User: The target is a putative beta-lactamase-inhibitor-like PepSY-like domain-containing protein from Dyadobacter, possibly just one domain of it: MKTLSIYLMLILAAITGCDNEKVVDETSLPPQANEFIEAHFPDARISRVVRDRDDLLTSYDVILDNQVALEFDNKGECYSVDGTNDTKIPDSVIPLKVLEYVQTNYADHFITEWEKSKTTQEVKLSNRKELVFNLSGTFLRIDD

The starting design is a 64-residue minibinder: MIKIEIKKLSDRIFDVIIKDKGKKWYVFVYQKKKNKKLKTQNGLPGQPDEVPKEYKDLVLKLIQ

The two are predicted to dock like this:
Amino acid sequence: MKTLSIYLMLILAAITGCDNEKVVDETSLPPQANEFIEAHFPDARISRVVRDRDDLLTSYDVILDNQVALEFDNKGECYSVDGTNDTKIPDSVIPLKVLEYVQTNYADHFITEWEKSKTTQEVKLSNRKELVFNLSGTFLRIDD
Amino acid sequence: MIKIEIKKLSDRIFDVIIKDKGKKWYVFVYQKKKNKKLKTQNGLPGQPDEVPKEYKDLVLKLIQ
């Protein structure tokens, strides 16, 4: 009875403990994430940090006081920058070849989002077009 | 009597304070992507009490 009760309590705790997202203190951020924010957003301060734990993967969503939203992996490497209100994001977060392509081919628009995956990176423009590039910065396609 | 104070920081980010029966709750509301639902979370790190689900649901109803 005691052994079975302990087992059921552990099972219930595991089920109820499937809350993957939690607001955490900014000291929870990996140092590399803080360095990225200081380098590219020197005039902004951290407003909120949300830690996301999904299986063995931990990531961090950071909201700045200028409403820019950032995503970092567990090592503190940035893989997403989002202006959230169709706001321009800094050129310095955009790999140079991607930035030059946008400035050449979409001069009347600015970049509002950047995101990197394992195989590609993409930007969203102020006209809401999504441009996809390989990780070397070569243009691949327009999504949607 | 319940008082709900909503500060809209953007279309996708809200800070909310709920006051009810002498208790105060902080709720953070965030939409990670434009095509995702708004999510609610305890608004402060280490907040001692979880925000009751009915208050989180009420906040989402009021914002949407």
């Amino acid at each position: 009875m005691k052994t079975l009760s302990i087992y059921l309590m552990l099972i219930l705790a595991a089920i109820t403990g499937c809350d993957n997202e939690k607001v955490v203190d900014e000291t929870s951020l990996p140092p590399q994430a803080n360095e990225f924010i200081e380098a590219h957003f020197p005039d902004a301060r951290i407003s909120r940090v949300v830690r996301d734990r999904d299986d063995l993967l931990t990531s961090y969503d950071v909201i700045l006081d200028n409403q820019v939203a950032l995503e970092f992996d567990n090592k503190g490497e940035c893989y997403s920058v989002d202006g959230t209100n169709d706001t321009k994001i800094p050129d310095s977060v955009i790999p140079l070849k991607v930035l030059e392509y946008v400035q050449t081919n979409y001069a009347d628009h600015f970049i509002t989002e950047w995101e990197k995956s394992k195989t590609t990176q993409e930007v969203k423009l102020s006209n809401r077009k999504e441009l996809v590039f390989n990780l070397s910065g070569t243009f691949l396609r327009i999504d949607d | 009597m319940i008082k709900i104070e909503i500060k809209k920081l953007s279309d996708r980010i809200f800070d909310v304070i709920i006051k009810d029966k002498g208790k105060k709750w902080y709720v953070f509301v965030y939409q990670k992507k434009k095509n995702k639902k708004l999510k609610t979370q305890n608004g402060l790190p280490g907040q001692p009490d979880e925000v009751p689900k009915e208050y989180k649901d009420l906040v989402l109803k009021l914002i949407q």

Where does it sit?

Reply: Mostly against the target's strands, where hydrophobic Val23, Val50 and Ile63 lie among charged residues such as Glu21, Arg48, Asp61, Glu71 and Asp82. Every structure and outcome here comes from prediction, not measurement.

User: The binder's loop residue Lys33 forms salt bridges with target Glu71 and Glu115. Does alanine in its place hurt or help?

Reply: Neither, by prediction, so the starting design remains the current lead. Alanine makes no steady contact, and the pose shifts. Those bridges may add little, as is common for charges exposed to water.

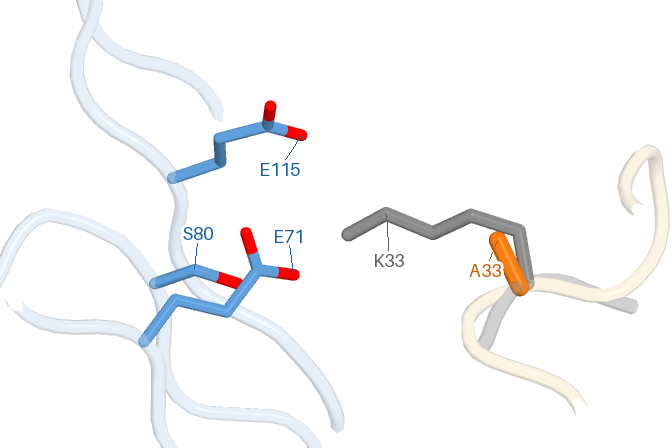
Alanine in place of Lys33 near target Glu71 and Glu115, with the old side chain gray, the new one orange and target residues blue. The close-ups each come from a single predicted structure, whose polar contacts are dashed; the description keeps to bonds found in a majority of the models.

User: Ser10, on the binder's first strand, grazes target Thr84 and Asn85. Is binding preserved with asparagine there?

Reply: Preserved and improved, in the prediction, making this mutant the current lead. In a shifted pose, Asn10 hydrogen-bonds to target Gln67 and Thr84 and rests against Asn85, while binder Leu9 gains a backbone hydrogen bond to Gln67. The longer amide probably reaches polar partners that serine cannot.

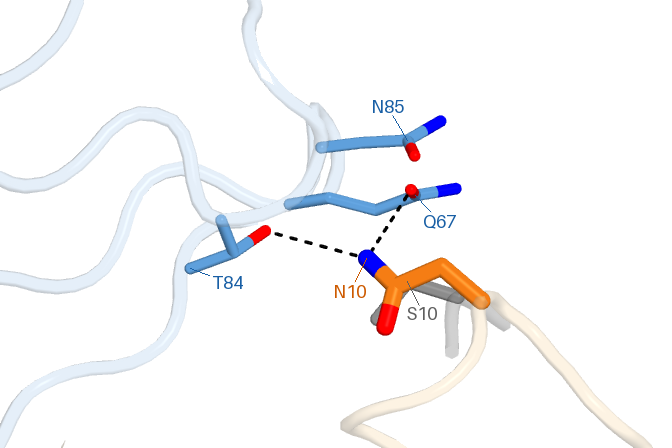
Asparagine in place of Ser10, with target Gln67, Thr84 and Asn85.

User: The binder's loop residue Gly43 makes a backbone hydrogen bond to target Arg48. Is complex formation favoured or disfavoured by alanine in its place?

Reply: Strongly disfavoured, according to the model. That bond survives, but binder Phe28 loses target Val23 and Val50, and binder Tyr30 loses Asp61. Even a methyl group may disturb how the neighbouring rings settle.

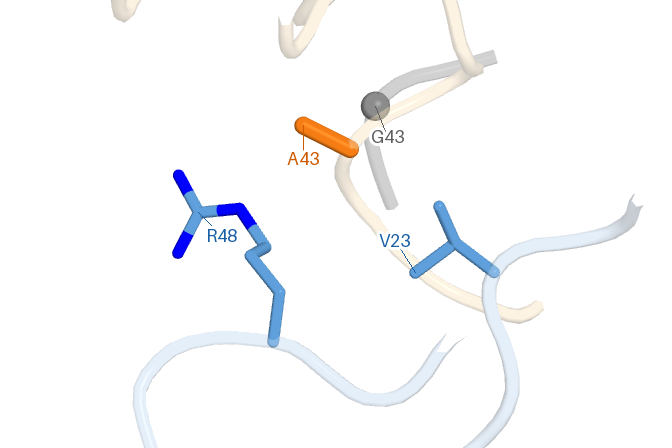
Alanine in place of Gly43, with target Val23 and Arg48.

User: Asp15, on the binder's second strand, has a salt bridge to target Arg48. Assume arginine replaces it. Is binding predicted to drop?

Reply: Yes, it is predicted to drop steeply, and no reliable pose emerges. A long, positive side chain likely suits the space facing Arg48 poorly.

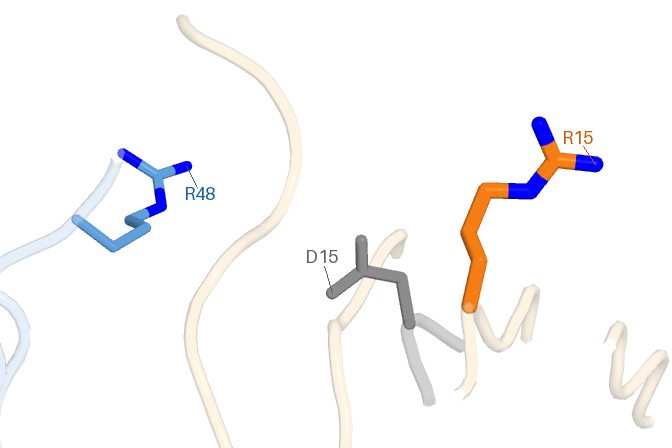
Arginine in place of Asp15, with target Arg48.

User: What about glutamate in place of that same Asp15? Would you keep it or drop it?

Reply: Drop it; predicted binding suffers badly, again without a dependable pose. Glutamate retains the negative charge, so charge alone cannot explain both results. The position seems to need aspartate's short reach too.

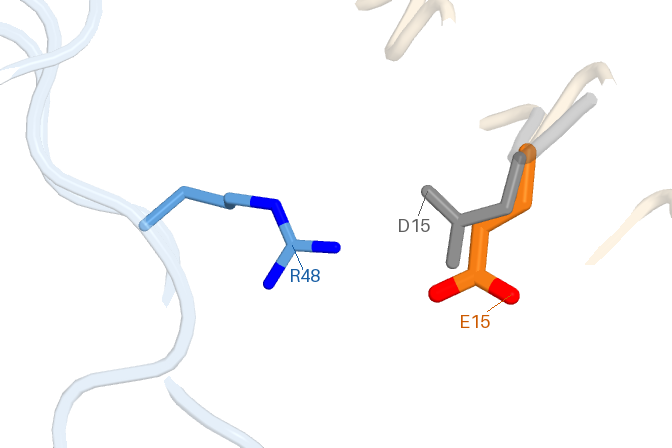
Glutamate in place of Asp15, with target Arg48.

User: Tyr30, on the binder's third strand, lies against target Asp61, Ile63 and Ala69. Could arginine there give a tighter hold?

Reply: No, the predicted hold is far looser, and the binder's placement becomes uncertain. Although Asp61 offers an opposite charge, a flexible arginine probably covers Ile63 and Ala69 less well than a ring.

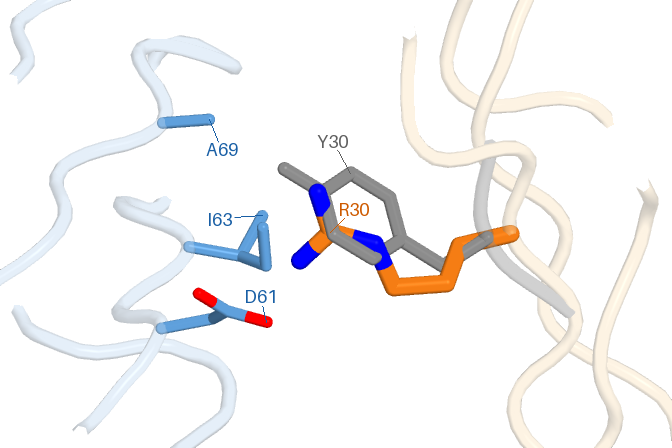
Arginine in place of Tyr30, with target Asp61, Ile63 and Ala69.

User: In the current lead, loop residue Lys34 pairs with target Asp86 but also sits near the positive Lys124 and Arg128. Does isoleucine in its place hurt or help?

Reply: It hurts greatly, by prediction. Ile34 touches target Glu115 instead, and binder Gln41 loses its hydrogen bond to Glu21. Any relief from repulsion is apparently outweighed by giving up Asp86 and putting a hydrophobic group among charges.

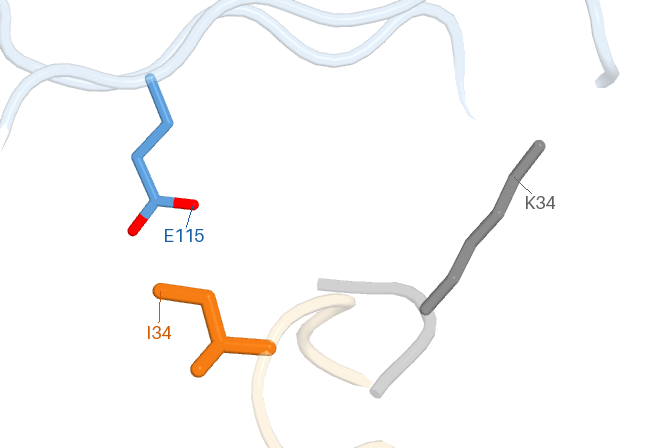
Isoleucine in place of Lys34, with target Glu115.

User: Lys53, in the binder's helix, has no lasting target contact. Is binding preserved with threonine there?

Reply: Yes, predicted binding is essentially preserved, and the current lead stands. The pose shifts, but threonine finds no stable partner either, which likely explains the indifference.

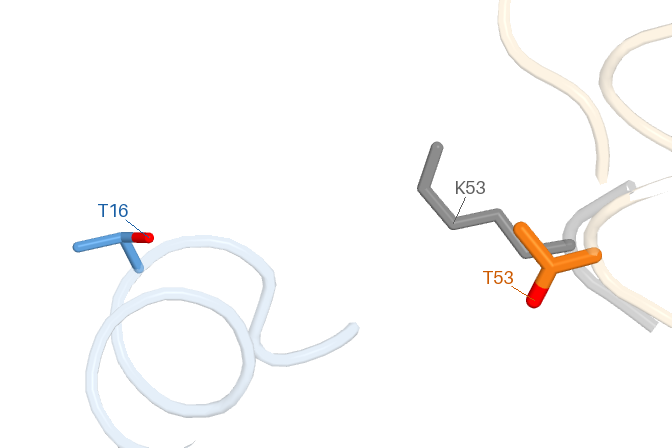
Threonine in place of Lys53, with target Thr16.

User: Ile6, on the binder's first strand, only brushes target Lys2. Is complex formation favoured or disfavoured by arginine in its place?

Reply: Heavily disfavoured in the model, which finds no convincing pose. So faint a contact does not explain that. Ile6 might support the binder's own fold.

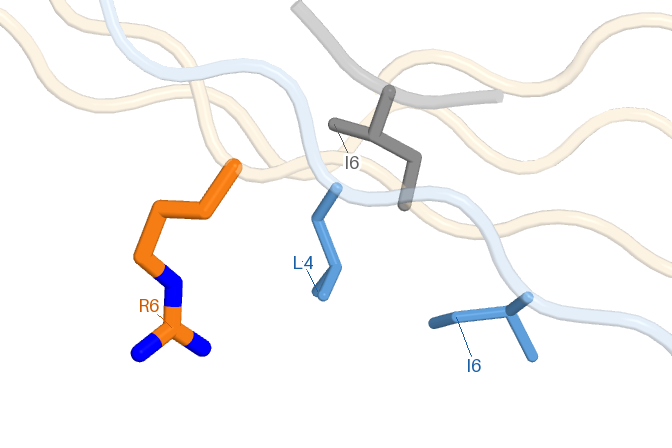
Arginine in place of binder Ile6, with target Leu4 and Ile6.

User: Leu9, on that same strand, hydrogen-bonds through its backbone to target Gln67. Assume phenylalanine replaces it. Is binding predicted to drop?

Reply: No, it is predicted to rise, and this mutant becomes the current lead. Phe9 lies against Gln67, while binder Asn10 loses its hydrogen bond to that residue. The broad ring's contact plausibly more than repays the lost hydrogen bonding.

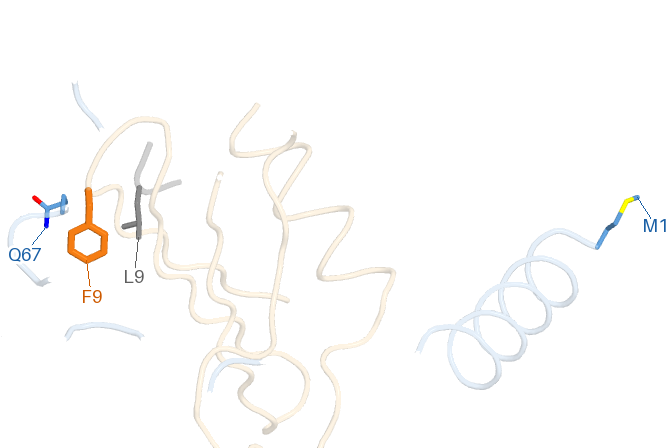
Phenylalanine in place of Leu9, with target Met1 and Gln67.

User: Asp20, on the binder's second strand, makes no consistent target contact. Would you keep or drop glutamate in its place?

Reply: Either way; predicted binding hardly moves, so the current lead keeps aspartate. The pose changes, but Glu20 also stays clear of the target, presumably leaving its extra length unimportant.

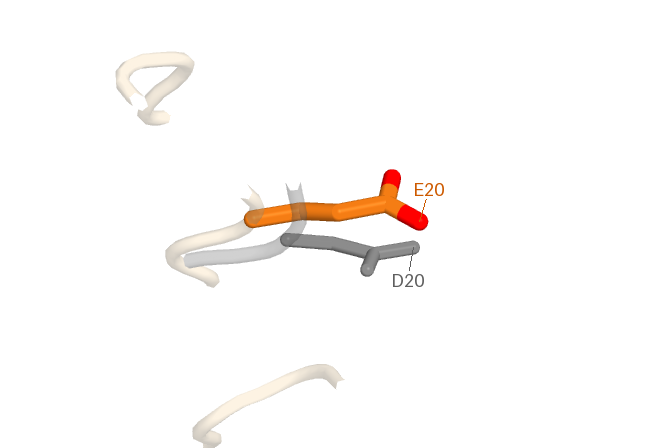
Glutamate in place of Asp20, with no target residue close enough to draw.

User: The binder's loop residue Arg12 forms a salt bridge with target Asp82 and leans on Thr84. Could glutamate there tighten the hold?

Reply: No, the modelled hold is much looser, with no trustworthy pose. The mutation removes the attraction to Asp82 and likely adds repulsion.

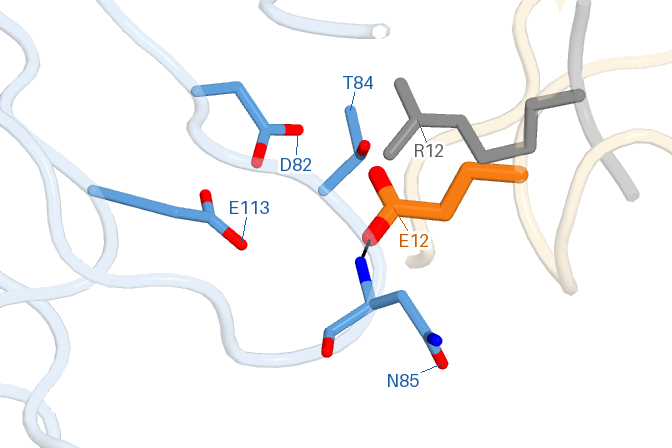
Glutamate in place of Arg12, with target Asp82, Thr84, Asn85 and Glu113.

User: Does leucine in place of that same Arg12 hurt or help?

Reply: It is predicted to hurt severely. Leu12 has no steady partner, binder Ile13 loses target Thr84, and binder Lys33 loses Glu71. Since an uncharged replacement also suffers, arginine's own contacts probably matter.

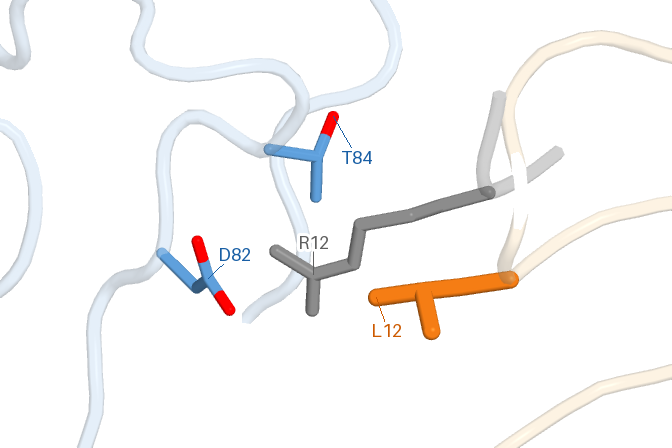
Leucine in place of Arg12, with target Asp82 and Thr84.

User: Gln41, on the binder's fourth strand, hydrogen-bonds to target Glu21 and touches both it and Val23. Is binding preserved with tyrosine there?

Reply: Preserved and improved, the model says, so this is now the current lead. In a shifted pose, Tyr41 keeps those contacts and adds target Val50. Tyrosine likely suits this border because it can both bond to an acid and cover valines.

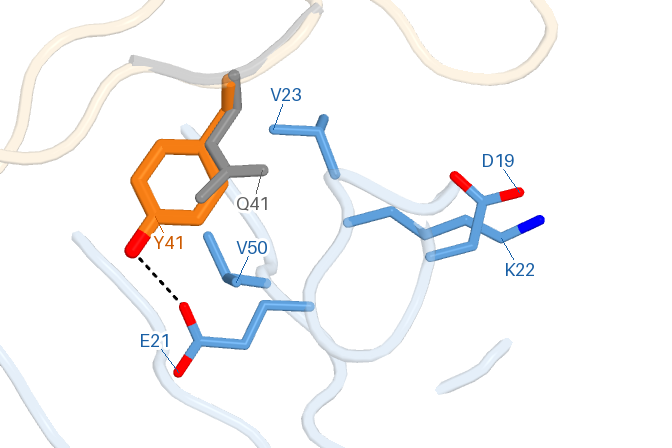
Tyrosine in place of Gln41, with target Glu21, Val23 and Val50.

User: The binder's loop residue Lys32 lies against target Asp61 and Glu71, forming salt bridges with both. Is complex formation favoured or disfavoured by threonine in its place?

Reply: Disfavoured, by prediction. Thr32 only skims Asp61. Binder Lys33 trades target Glu71 for Asp82 and Glu113, Lys34 leaves Asp86 and Lys124, and Tyr30 regains Asp61. Lysine's length and charge seem to anchor this loop.

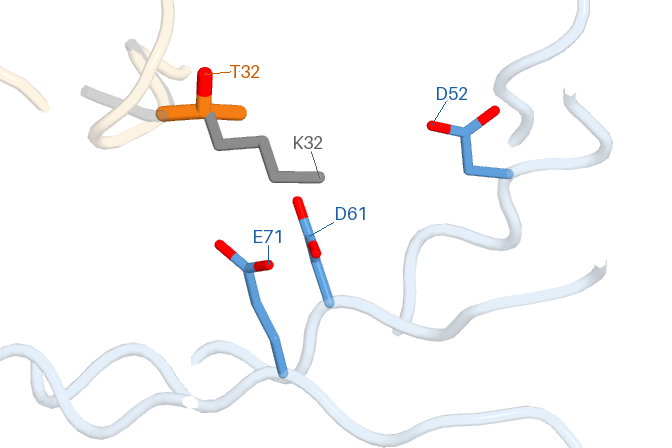
Threonine in place of Lys32, with target Asp52, Asp61 and Glu71.

User: Assume threonine replaces binder Lys33, which bridges to target Glu71 and Glu115 in the current lead. Is binding predicted to drop?

Reply: No, it is predicted to stay about level, and the mutation is not carried forward. Threonine holds no lasting contact. As with alanine, the bridges look dispensable, perhaps because binder Lys32 already serves Glu71.

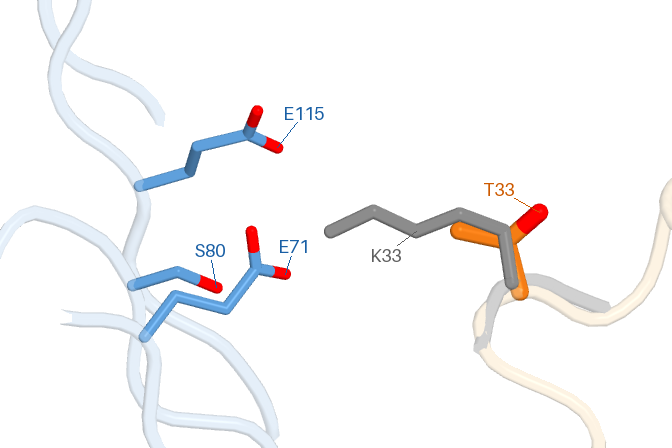
Threonine in place of Lys33, with target Glu71, Ser80 and Glu115.

User: Binder Arg12 still meets target Asp82 and Thr84. Would you keep or drop tyrosine in its place?

Reply: Drop it; predicted binding suffers. Tyr12 rests on Thr84 but cannot form the salt bridge. The pose shifts, with binder Tyr30 gaining target Asp61, Ile13 losing Thr84 and Lys33 losing Glu71. Bulk apparently cannot substitute for the charge.

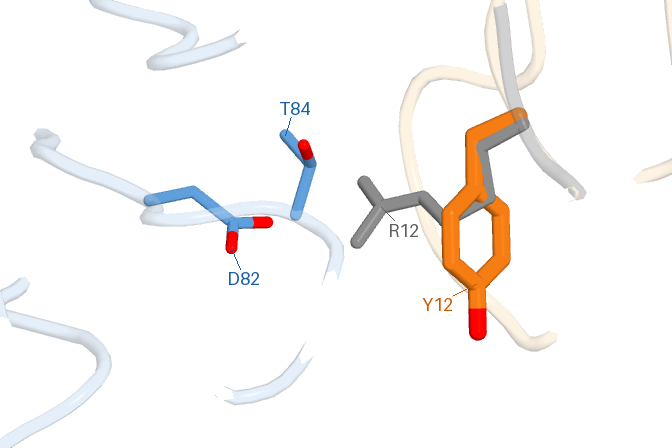
Tyrosine in place of Arg12, with target Asp82 and Thr84.

User: Could glutamate in place of Arg12 give a tighter hold now that the current lead carries Tyr41?

Reply: No, a looser one is predicted, though the loss is milder this time. Glu12 touches target Thr84 and hydrogen-bonds to the backbone of Asn85, but sits near the like-charged Asp82. Binder Tyr30 gains Asp61, while Ile13 loses Thr84 and Lys32 no longer rests on Glu71. Every replacement here gives up the Asp82 bridge, the likely common cause.

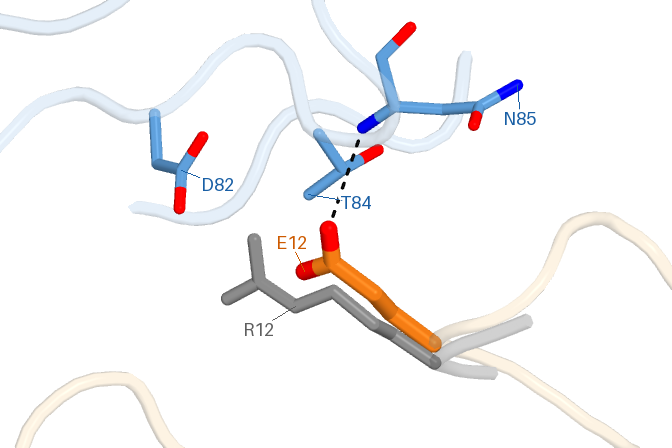
Glutamate in place of Arg12 in the Tyr41 design, with target Asp82, Thr84 and Asn85.

User: The binder's loop residue Pro45 sits against target Val24 and Asp25. Does arginine in its place hurt or help?

Reply: It hurts, in the prediction. Arg45 keeps both contacts and adds a salt bridge to target Glu26, so the contacts do not explain the loss. Proline's rigidity may help shape the loop.

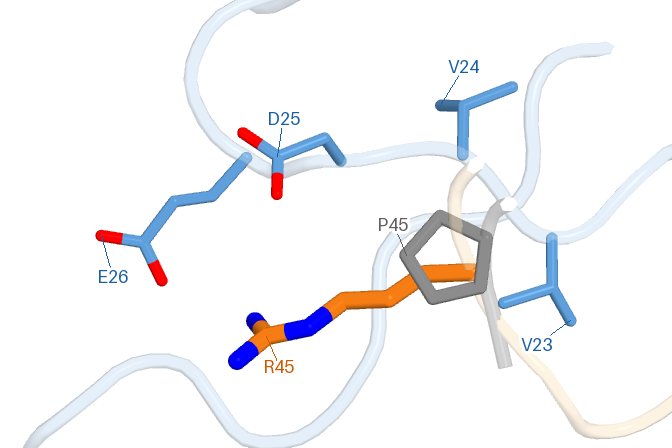
Arginine in place of Pro45, with target Val24, Asp25 and Glu26.

User: Which design is best overall?

Reply: The one carrying Phe9, Asn10 and Tyr41. It has a confidently modelled interface and far better predicted binding than the start: MIKIEIKKFNDRIFDVIIKDKGKKWYVFVYQKKKNKKLKTYNGLPGQPDEVPKEYKDLVLKLIQ

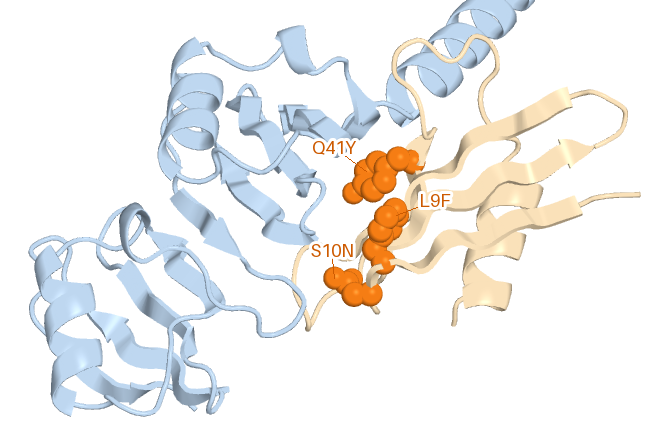
The final complex, with the target pale blue, the binder pale orange and the side chains that differ from the start as orange spheres.

User: What does this target want from a binder?

Reply: The predictions favour aromatic cover for its hydrophobic patch. Binder Tyr30 lies over target Ile63 and Ala69, and Tyr41 covers Val23 and Val50 while bonding to Glu21. Binder Phe28 and Ile13 also contact the patch, though neither is tested by mutation. At the edge, the predictions favour a ring at binder position 9 against target Gln67, and an amide at 10 reaching Thr84 and Asn85.

They also favour well-placed charges: binder Asp15 for target Arg48, Arg12 for Asp82, Lys32 for Asp61 and Glu71, and Lys34 for Asp86. Binder positions 20, 33 and 53 tolerate the changes tried.

They argue against removing or reversing the charges at 12, 15, 32 and 34, lengthening Asp15, enlarging Gly43, or putting arginine in place of the binder's Ile6, Tyr30 or Pro45.